The target is an alpha/beta hydrolase from Flavobacteriales.

Target sequence: MILDYRGYGKSEDKISSKDQIFSDVESAYKELLKRYPENKIIILGYSVGSGLAAKLASMHHARLLILQAPYYSIEDEMSQKFSFLPKFLLKYNFETGKYLKTVKSPVVIFHGDKDEVINYNASLKLKNNFKKEDSLIVLKDQYHNGITDNLDYQNAMKVILDSDKK

Starting binder sequence: MSAFEDLIEAFRRLGLSVEIVAEARVDDDDDSTYVFVLVFRIPNDDDDDDDDDDLLLVYIGTVESDDDPPPPLVISFD

Computed backbone of the complex, before any changes:
Amino acid sequence: MILDYRGYGKSEDKISSKDQIFSDVESAYKELLKRYPENKIIILGYSVGSGLAAKLASMHHARLLILQAPYYSIEDEMSQKFSFLPKFLLKYNFETGKYLKTVKSPVVIFHGDKDEVINYNASLKLKNNFKKEDSLIVLKDQYHNGITDNLDYQNAMKVILDSDKK
Amino acid sequence: MSAFEDLIEAFRRLGLSVEIVAEARVDDDDDSTYVFVLVFRIPNDDDDDDDDDDLLLVYIGTVESDDDPPPPLVISFD
Repeated sequence: MILDYRGYGKSEDKISSKDQIFSDVESAYKELLKRYPENKIIILGYSVGSGLAAKLASMHHARLLILQAPYYSIEDEMSQKFSFLPKFLLKYNFETGKYLKTVKSPVVIFHGDKDEVINYNASLKLKNNFKKEDSLIVLKDQYHNGITDNLDYQNAMKVILDSDKK
Repeated sequence: MSAFEDLIEAFRRLGLSVEIVAEARVDDDDDSTYVFVLVFRIPNDDDDDDDDDDLLLVYIGTVESDDDPPPPLVISFD
């Protein structure tokens, strides 16, 4: 599938930046739906992208939602005494915890317990909104960066992806 | 090696094909941060070769760049 991503910044749009970003993400996803059924699609969001991924999954019915190093909401993360996320993210205030309440797909969360950018307590807050089939995998000694190289992550992902194929 | 290349290589170790579908740029006053959507195909390892069995991993993340935004990548699924 080939996408021409020229819709960004169309001058007719006076909506907030949050609506524009999500609209672009959803437009890309809808182009995929022209070719792939939703039960073959796994949505994965990392760090800042985790709120976008959760919002997308809340409006669709993908096969699986995976969140890596998520926040509970941008506002909640910025309310921490020592926030390390860039301040400009406040204008986007994605609310991952709110979105998870309406996600129908199974949810798997990965979070490192040494994450100094987004403390893994954010995922503990998200766990309060879990369905029966949802899970949190805390990665021991893992920081914010390098999750995909973590051996426990790789082993878990192989199991998830193999089991999900059948 | 860029953060994109590292991510692509890590997912290749999981058996994913690399496909990039869309990119959005989020500007602020002093920084450029890109939201991007990457699409990875997870091949079915059955003998048959797949047809409709492949899974699609839609990755949503961000990257910061000091340069002008890269042009959209054009990727074929076949």

Every structure here is a computed model, and whether a replacement strengthened, weakened or preserved binding was likewise judged by computation, not by measurement.

## Round 1: positions 21, 53 and 56

Val21Ile/Asp53Asn/Leu56Ile ranked level with the starting design, which therefore remained the best design so far. Leu56 lies on the binder's third strand, its side chain against the target's Tyr36 and its backbone hydrogen-bonded to the target's Lys40 and Ile42. Ile56 kept all of this and also touched the target's Leu32 and Ile41. On strand 1, Val21 had no lasting contact, while Ile21 reached the target's Tyr36. Asn53, in a loop, grazed the target's Lys40 much as Asp53 had. Leucine and isoleucine are similar in size and greasiness, which may be why so little changed.

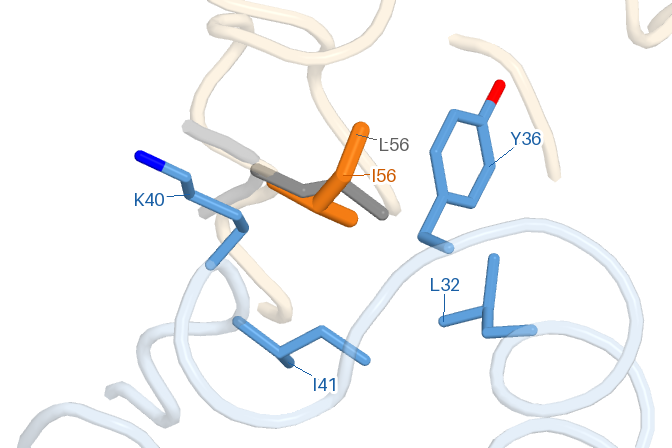
Leu56Ile in close-up, with the old side chain gray, the new one orange, and the target's Leu32, Tyr36, Lys40 and Ile41 blue. Only one of the repeated predictions is pictured each time, with dashes for its possible hydrogen bonds; the text goes by what most predictions agree on, which may be fewer bonds.

## Round 2: positions 22, 58 and 75

Ala22Gly/Val58Leu/Ile75Pro was expected to bind about as well as the best design so far, and was not carried forward. Val58, on strand 3, held the target's Ile42 and Leu44 through backbone hydrogen bonds alone. Leu58 kept those bonds, and its longer side chain also met the target's Tyr29 and Leu32. Position 22 only grazed the target's Leu3 before and after, and Pro75 lost a faint touch on the target's Ile2. The binder also shifted on the target, and the contacts don't show why the extra packing brought no predicted gain.

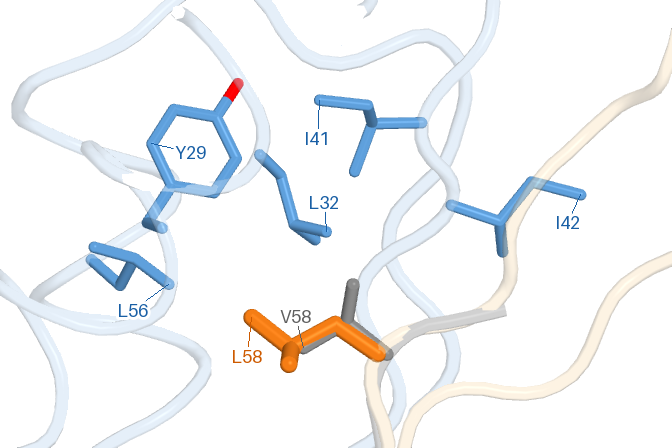
Val58Leu in close-up, beside the target's Tyr29, Leu32, Ile41, Ile42 and Leu56.

## Round 3: positions 22, 43 and 56

There was no real difference by the score between Ala22Gly/Pro43Arg/Leu56Ala and the best design so far, which stayed in place. Even as alanine, position 56 still touched the target's Tyr36 and Leu32, and its backbone bonds to Lys40 and Ile42 held. Gly22 and Arg43 lost only marginal contacts. On the binder's helix, Phe11 moved from the target's Thr148 to its Met157, and Leu7 took up Thr148. Retained backbone bonding may have helped the smaller side chain pass without a penalty.

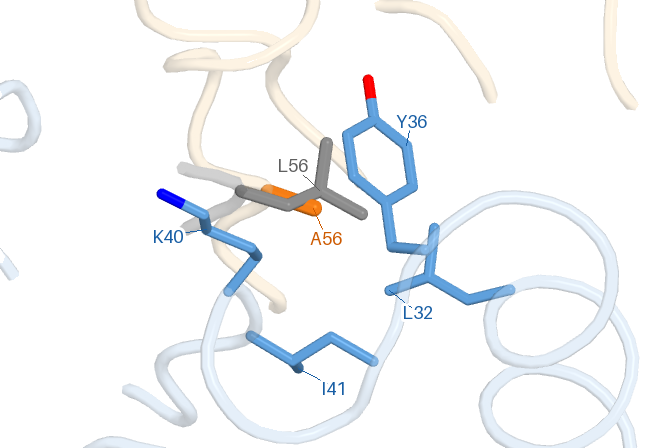
Leu56Ala in close-up, with the target's Leu32, Tyr36, Lys40 and Ile41.

## Round 4: positions 60, 73 and 78

Ile60Trp/Leu73Ile/Asp78Asn ranked far lower than the best design so far and was dropped. Ile60, on strand 3, had nestled against the target's Gly49, Leu52 and Ala53 while its backbone bonded to Leu44 and Tyr46. Asp78, at the chain's end, had formed a salt bridge with the target's Arg35, and Leu73 had only grazed Leu3. With the replacements, the model found no binding arrangement it could trust, so there are no new contacts to compare. Tryptophan is much bulkier than isoleucine and may not fit there, though the three changes were never separated.

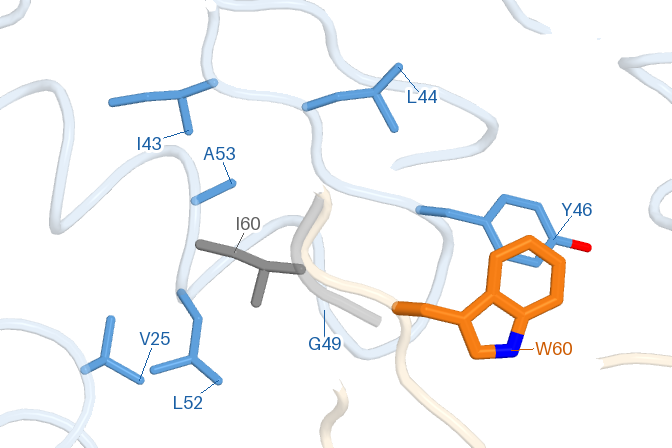
Ile60Trp in close-up, near the target's Val25, Ile43, Leu44, Tyr46, Gly49, Leu52 and Ala53.

## Round 5: positions 25, 56 and 78

By the score, Arg25Glu/Leu56Glu/Asp78Leu was much inferior to the best design so far, which was kept. Arg25, on strand 1, had no lasting contact to lose. Leu56 had packed on the target's Tyr36, and Asp78 had paired with its Arg35. No reliable placement emerged for the new design. A likely contributor is Glu56, which puts a negative charge where isoleucine and alanine had both been tolerated, but the other two changes can't be excluded.

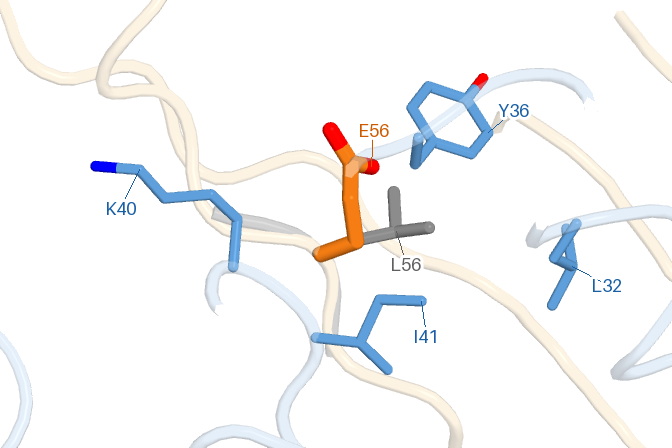
Leu56Glu in close-up, with the target's Leu32, Tyr36, Lys40 and Ile41.

## Round 6: positions 28, 59 and 72

Asp28Tyr/Tyr59Arg/Pro72His is expected to be a weaker binder than the best design so far, so none of it was carried forward. In its loop, Tyr28 gained ground, adding the target's Ile21 and Tyr92 to the Phe88 that Asp28 had touched. On strand 3, Arg59 kept the target's Leu44 but lost its Tyr46. His72 exchanged the target's Tyr5 for Arg6. The binder shifted, and its helix lost Phe11's contact with Thr148 and Leu14's with Met157. Replacing an aromatic ring with a charged chain at 59 may have cost more than Tyr28 gained.

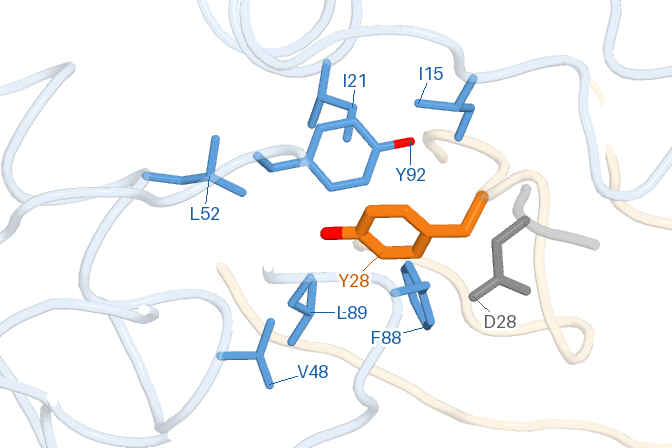
Asp28Tyr in close-up, the old binder laid onto the new placement, with the target's Ile15, Ile21, Val48, Leu52, Phe88, Leu89 and Tyr92.

## Round 7: positions 13, 23 and 60

Arg13Glu/Glu23Gly/Ile60Gln fell far below the best design so far and was set aside. Arg13, on the helix, had formed a salt bridge with the target's Asp149. Glu23 had merely brushed Tyr5, and Ile60 had filled its greasy site by Gly49, Leu52 and Ala53. Again the model gave no dependable arrangement. Glutamine's polar side chain probably suits that site poorly, although the change at 13, which put a negative charge where a positive one had faced Asp149, came with it.

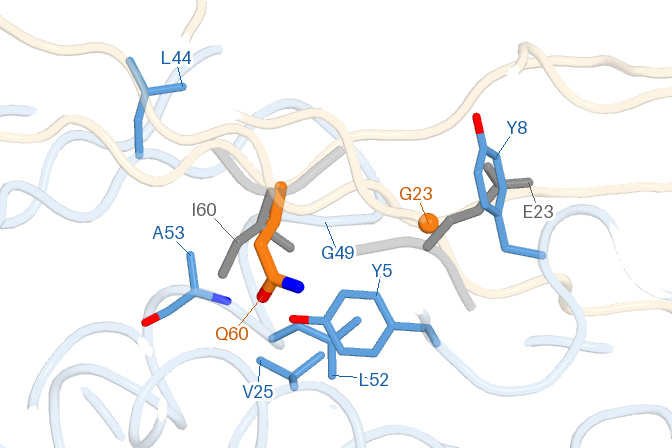
Ile60Gln and Glu23Gly in close-up, with the target's Tyr5, Tyr8, Val25, Leu44, Gly49, Leu52 and Ala53.

## Round 8: positions 13, 75 and 78

Arg13Asp/Ile75Lys/Asp78Arg came out even with the best design so far, which stood. Both salt bridges disappeared: Arg13 with the target's Asp149, and Asp78 with its Arg35. None of the three new side chains found a steady partner. The binder shifted, losing Phe11's contact with Thr148 and Phe77's with Leu32, while Leu16 gained the target's Leu161. The unchanged rank suggests that neither salt bridge was essential to the starting design's predicted binding.

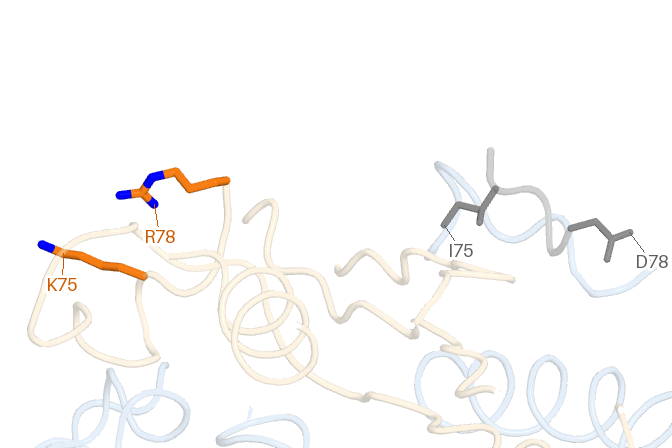
Ile75Lys and Asp78Arg in close-up, the old binder laid onto the new placement, with no target residue near enough to be drawn.

## Round 9: positions 13, 53 and 77

Arg13Asn/Asp53Pro/Phe77Leu matched the best design so far without displacing it. Asn13 again gave up the salt bridge with the target's Asp149. Pro53 packed on the target's Tyr36, Pro37 and Lys40, where Asp53 had only grazed Lys40, and neighboring Asp52 gained a salt bridge with that lysine. Near the chain's end, Phe77 had covered the target's Leu32 and Arg35, and the smaller Leu77 just brushed Leu32. Gains around 53 may have offset losses elsewhere.

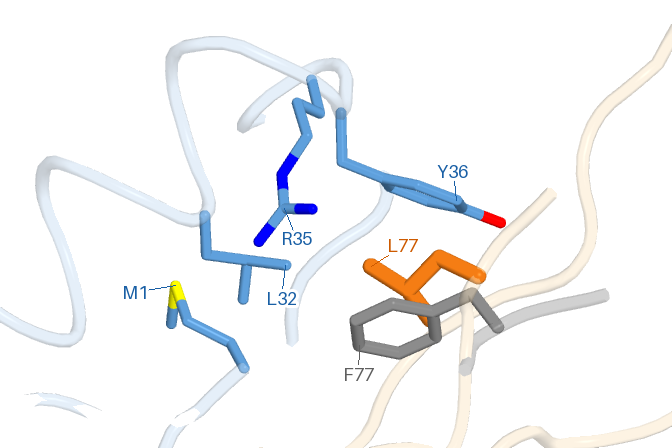
Phe77Leu in close-up, with the target's Met1, Leu32, Arg35 and Tyr36.

## Round 10: positions 24, 74 and 75

Ala24Leu/Val74Leu/Ile75Phe ranked higher than the best design so far and took its place, so all three replacements were carried forward. Val74 and Ile75, in the loop near the chain's end, had scarcely met the target's Ile2. After a shift in placement, Leu74 packed on the target's Val48, Tyr71 and Ile118, and Phe75 on its Ile74, Glu77, Met78, Lys81, Phe82 and Leu90. Leu24, on strand 1, made only faint contacts. Asp28 also gained a salt bridge with the target's Lys91. Larger greasy side chains in this loop probably helped by covering more of the target's greasy surface.

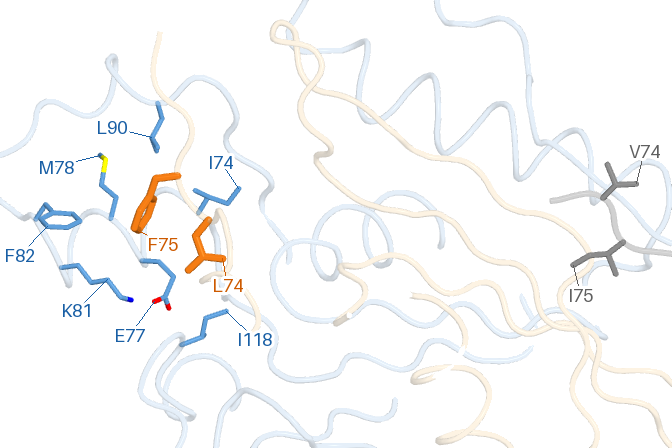
Ile75Phe and Val74Leu in close-up, the old binder laid onto the new placement, with the target's Ile74, Glu77, Met78, Lys81, Phe82, Leu90 and Ile118.

## Round 11: positions 44, 54 and 56

Asn44Arg/Asp54Pro/Leu56Ile was inferior by the score, and the best design so far held. The replaced positions don't explain it: Ile56 kept the target's Tyr36 and Ile41 and both backbone bonds, while Arg44 and Pro54 made only slight contacts in their loops. The differences lay elsewhere. As the binder shifted, Tyr34, on strand 2, lost the target's Ile21 and Val48, and Asp28 lost its packing on Tyr92. Those losses may account for the lower rank.

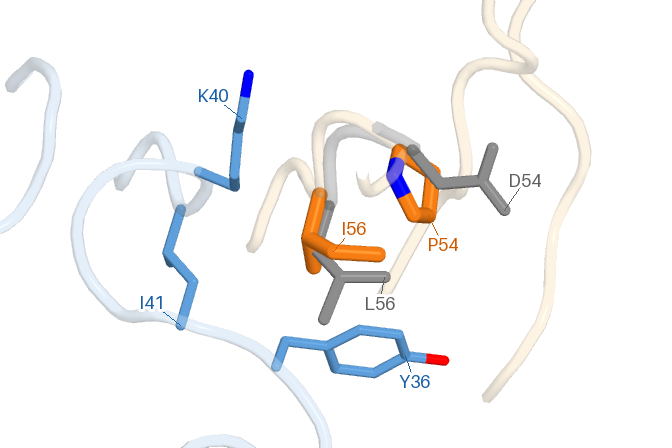
Leu56Ile and Asp54Pro in close-up, with the target's Tyr36, Lys40 and Ile41.

## Round 12: positions 56, 61 and 78

Leu56Ile/Gly61Tyr/Asp78Gln is expected to bind less strongly than the best design so far, and it was not kept. Ile56 once more reproduced leucine's contacts. Tyr61, on strand 3, grazed the target's Tyr46 and Gly49 no more firmly than glycine had. Gln78 lost the contact Asp78 had come to make with the target's Lys91. The binder moved, and Tyr34 again came away from the target's Ile21 and Val48, as did Asp28 from Tyr92. The uncharged Gln78 may hold Lys91 less well, but its share can't be isolated.

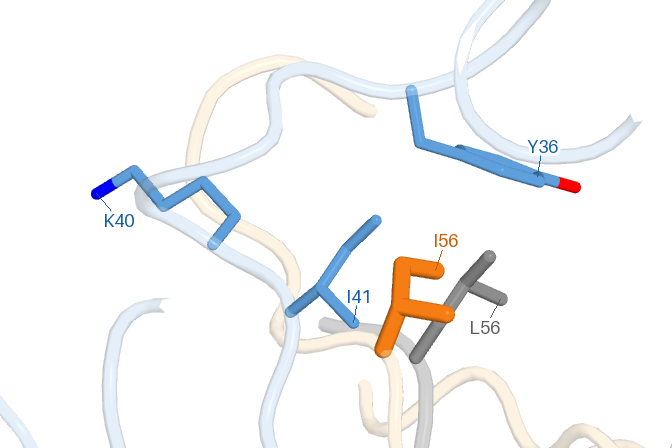
Leu56Ile in close-up, with the target's Tyr36, Lys40 and Ile41.

## Round 13: positions 28, 59 and 77

Asp28His/Tyr59His/Phe77Arg ranked far below the best design so far and went no further. Asp28 had paired with the target's Lys91 and touched Tyr92; His28 met only Phe88. His59 kept the target's Leu44 but, like arginine earlier, lost Tyr46. Phe77 had been packing on the target's Met78, Leu89 and Leu90, whereas Arg77 found no steady partner. Tyr34 also lost contacts as the binder shifted. A charged side chain is a poor match for the greasy patch at 77, which may be part of the large drop.

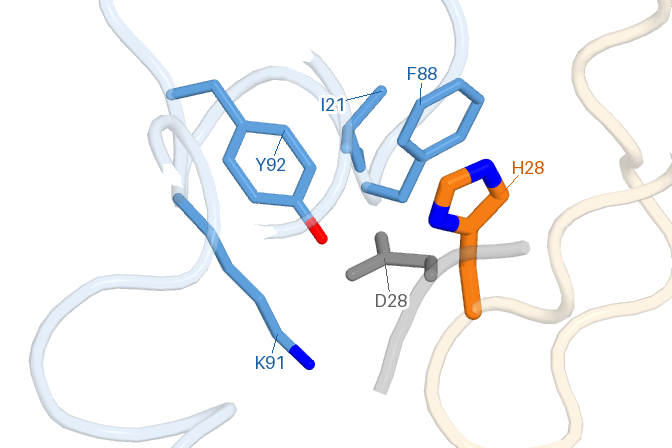
Asp28His in close-up, with the target's Ile21, Phe88, Lys91 and Tyr92.

## Round 14: positions 58, 69 and 74

Val58Leu/Pro69Leu/Leu74His ranked lower than the best design so far, which remained the reference. Leu58 added the target's Leu32 to Tyr29 and kept its backbone bonds. Leu69 lost only a faint touch on Asn145. His74, however, had no lasting contact where Leu74 had packed on the target's Val48, Tyr71 and Ile118. Tyr34 and Asp28 lost the same contacts as in rounds 11 and 12. The more polar histidine probably suits this greasy spot less well than leucine.

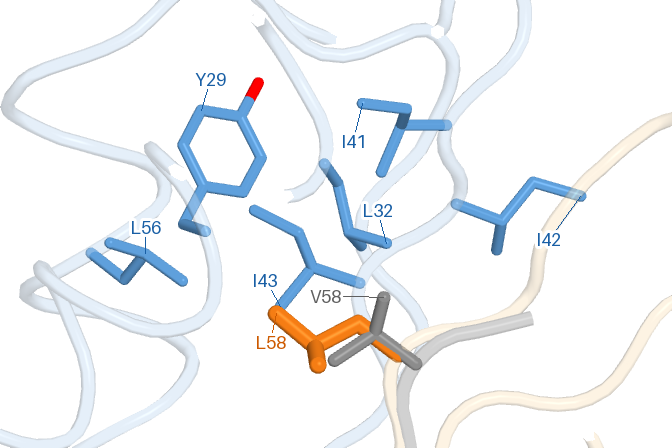
Val58Leu in close-up, with the target's Tyr29, Leu32, Ile41, Ile42, Ile43 and Leu56.

## Round 15: positions 29, 57 and 58

Asp29Gln/Leu57Arg/Val58Ile was far inferior by the score, and the best design so far was retained. Asp29, in a loop, had held the target's Lys91 through a salt bridge. On strand 3, Leu57 had packed on the target's Ile42 and Leu44, and Val58 on its Tyr29. The model could not place the new binder with any confidence. Arg57 would bring charge to a greasy site, a plausible cause, though losing the negative charge at 29 may also have mattered.

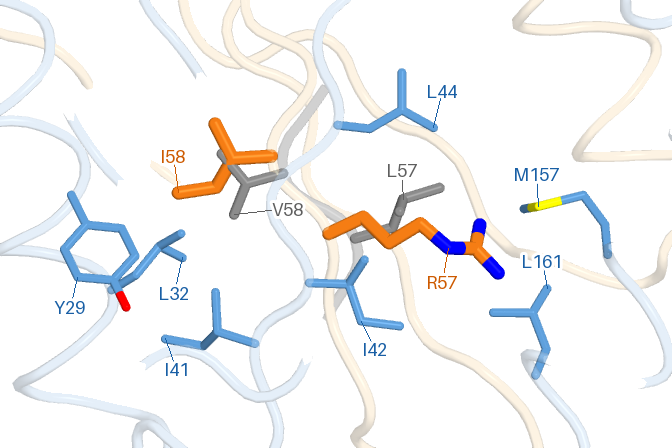
Val58Ile and Leu57Arg in close-up, with the target's Tyr29, Leu32, Ile41, Ile42, Leu44, Met157 and Leu161.

## Round 16: positions 16, 44 and 53

Leu16Tyr/Asn44Arg/Asp53Asn is expected to be a stronger binder than the best design so far, and all three replacements were adopted. In the loop after the helix, Tyr16 kept Leu16's packing on the target's Leu161 and added a hydrogen bond to its Asp162. Arg44's side chain hydrogen-bonded to the backbone of the target's Leu161 and Ser163, despite lying near the like-charged Lys40 and Arg63. Asn53 still just grazed Lys40. On the helix, Ala3, Leu7 and Phe11 gained the target's Tyr46, Thr148 and Met157. Tyrosine can both pack and hydrogen-bond, which may have helped.

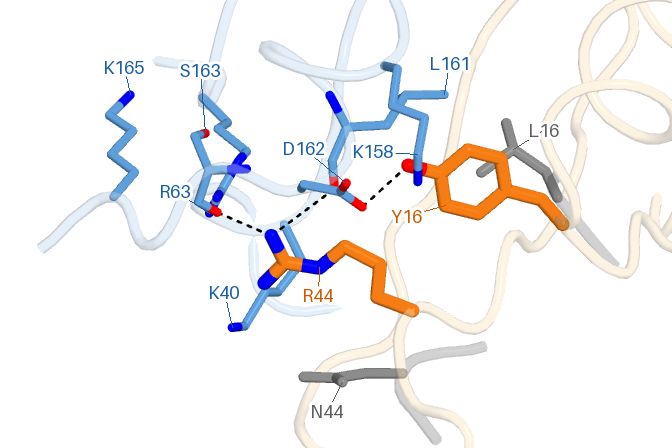
Asn44Arg and Leu16Tyr in close-up, with the target's Lys40, Arg63, Lys158, Leu161, Asp162, Ser163 and Lys165.

## The final design

The round 16 design is the best overall, and it ranked far higher than the starting design. It carries Leu16Tyr, Ala24Leu, Asn44Arg, Asp53Asn, Val74Leu and Ile75Phe.

Final binder sequence: MSAFEDLIEAFRRLGYSVEIVAELRVDDDDDSTYVFVLVFRIPRDDDDDDDDNDLLLVYIGTVESDDDPPPPLLFSFD

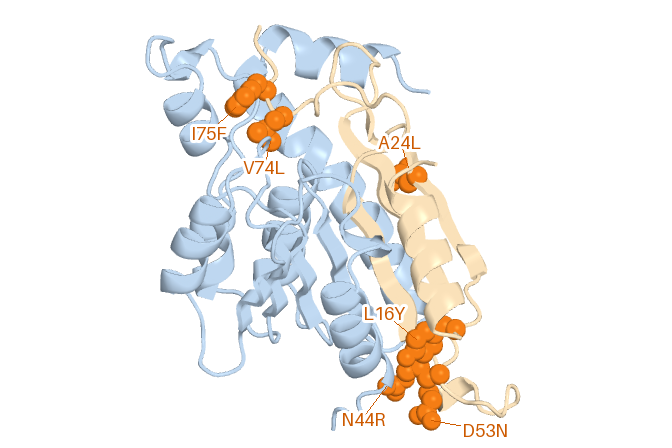
The whole final complex, target pale blue and binder pale orange, with side chains that differ from the start shown as orange spheres.

## What this target wants from a binder

The predictions favor a greasy third strand. Binder positions 56, 57 and 60 lie against the target's strand and neighboring helices, and rounds that put charge at 56 or 57, or tryptophan or glutamine at 60, fell far behind. Position 56 is forgiving among greasy side chains, though isoleucine gave no gain. At 59, tyrosine looks preferable to arginine or histidine, both of which lost the target's Tyr46.

Near the chain's end, large greasy side chains are favored: leucine at 74, and phenylalanine at 75 and 77. Leucine at 77 was tolerated in the starting design, before that phenylalanine had settled on the target's Met78, Leu89 and Leu90.

Around the target's Lys91, aspartates at binder positions 28 and 29 seem worth keeping. Tyr34 deserves protection too, since rounds 11 to 14 all lost its contacts with the target's Ile21 and Val48 and all ranked lower. At the other edge, tyrosine at 16 and arginine at 44 look useful together, but arginine at 44 also appeared in a round that ranked lower.

Not every charge pair matters equally: Arg13's salt bridge could be lost without a predicted penalty. Because replacements always came in threes, each of these lessons is a lead to test one change at a time.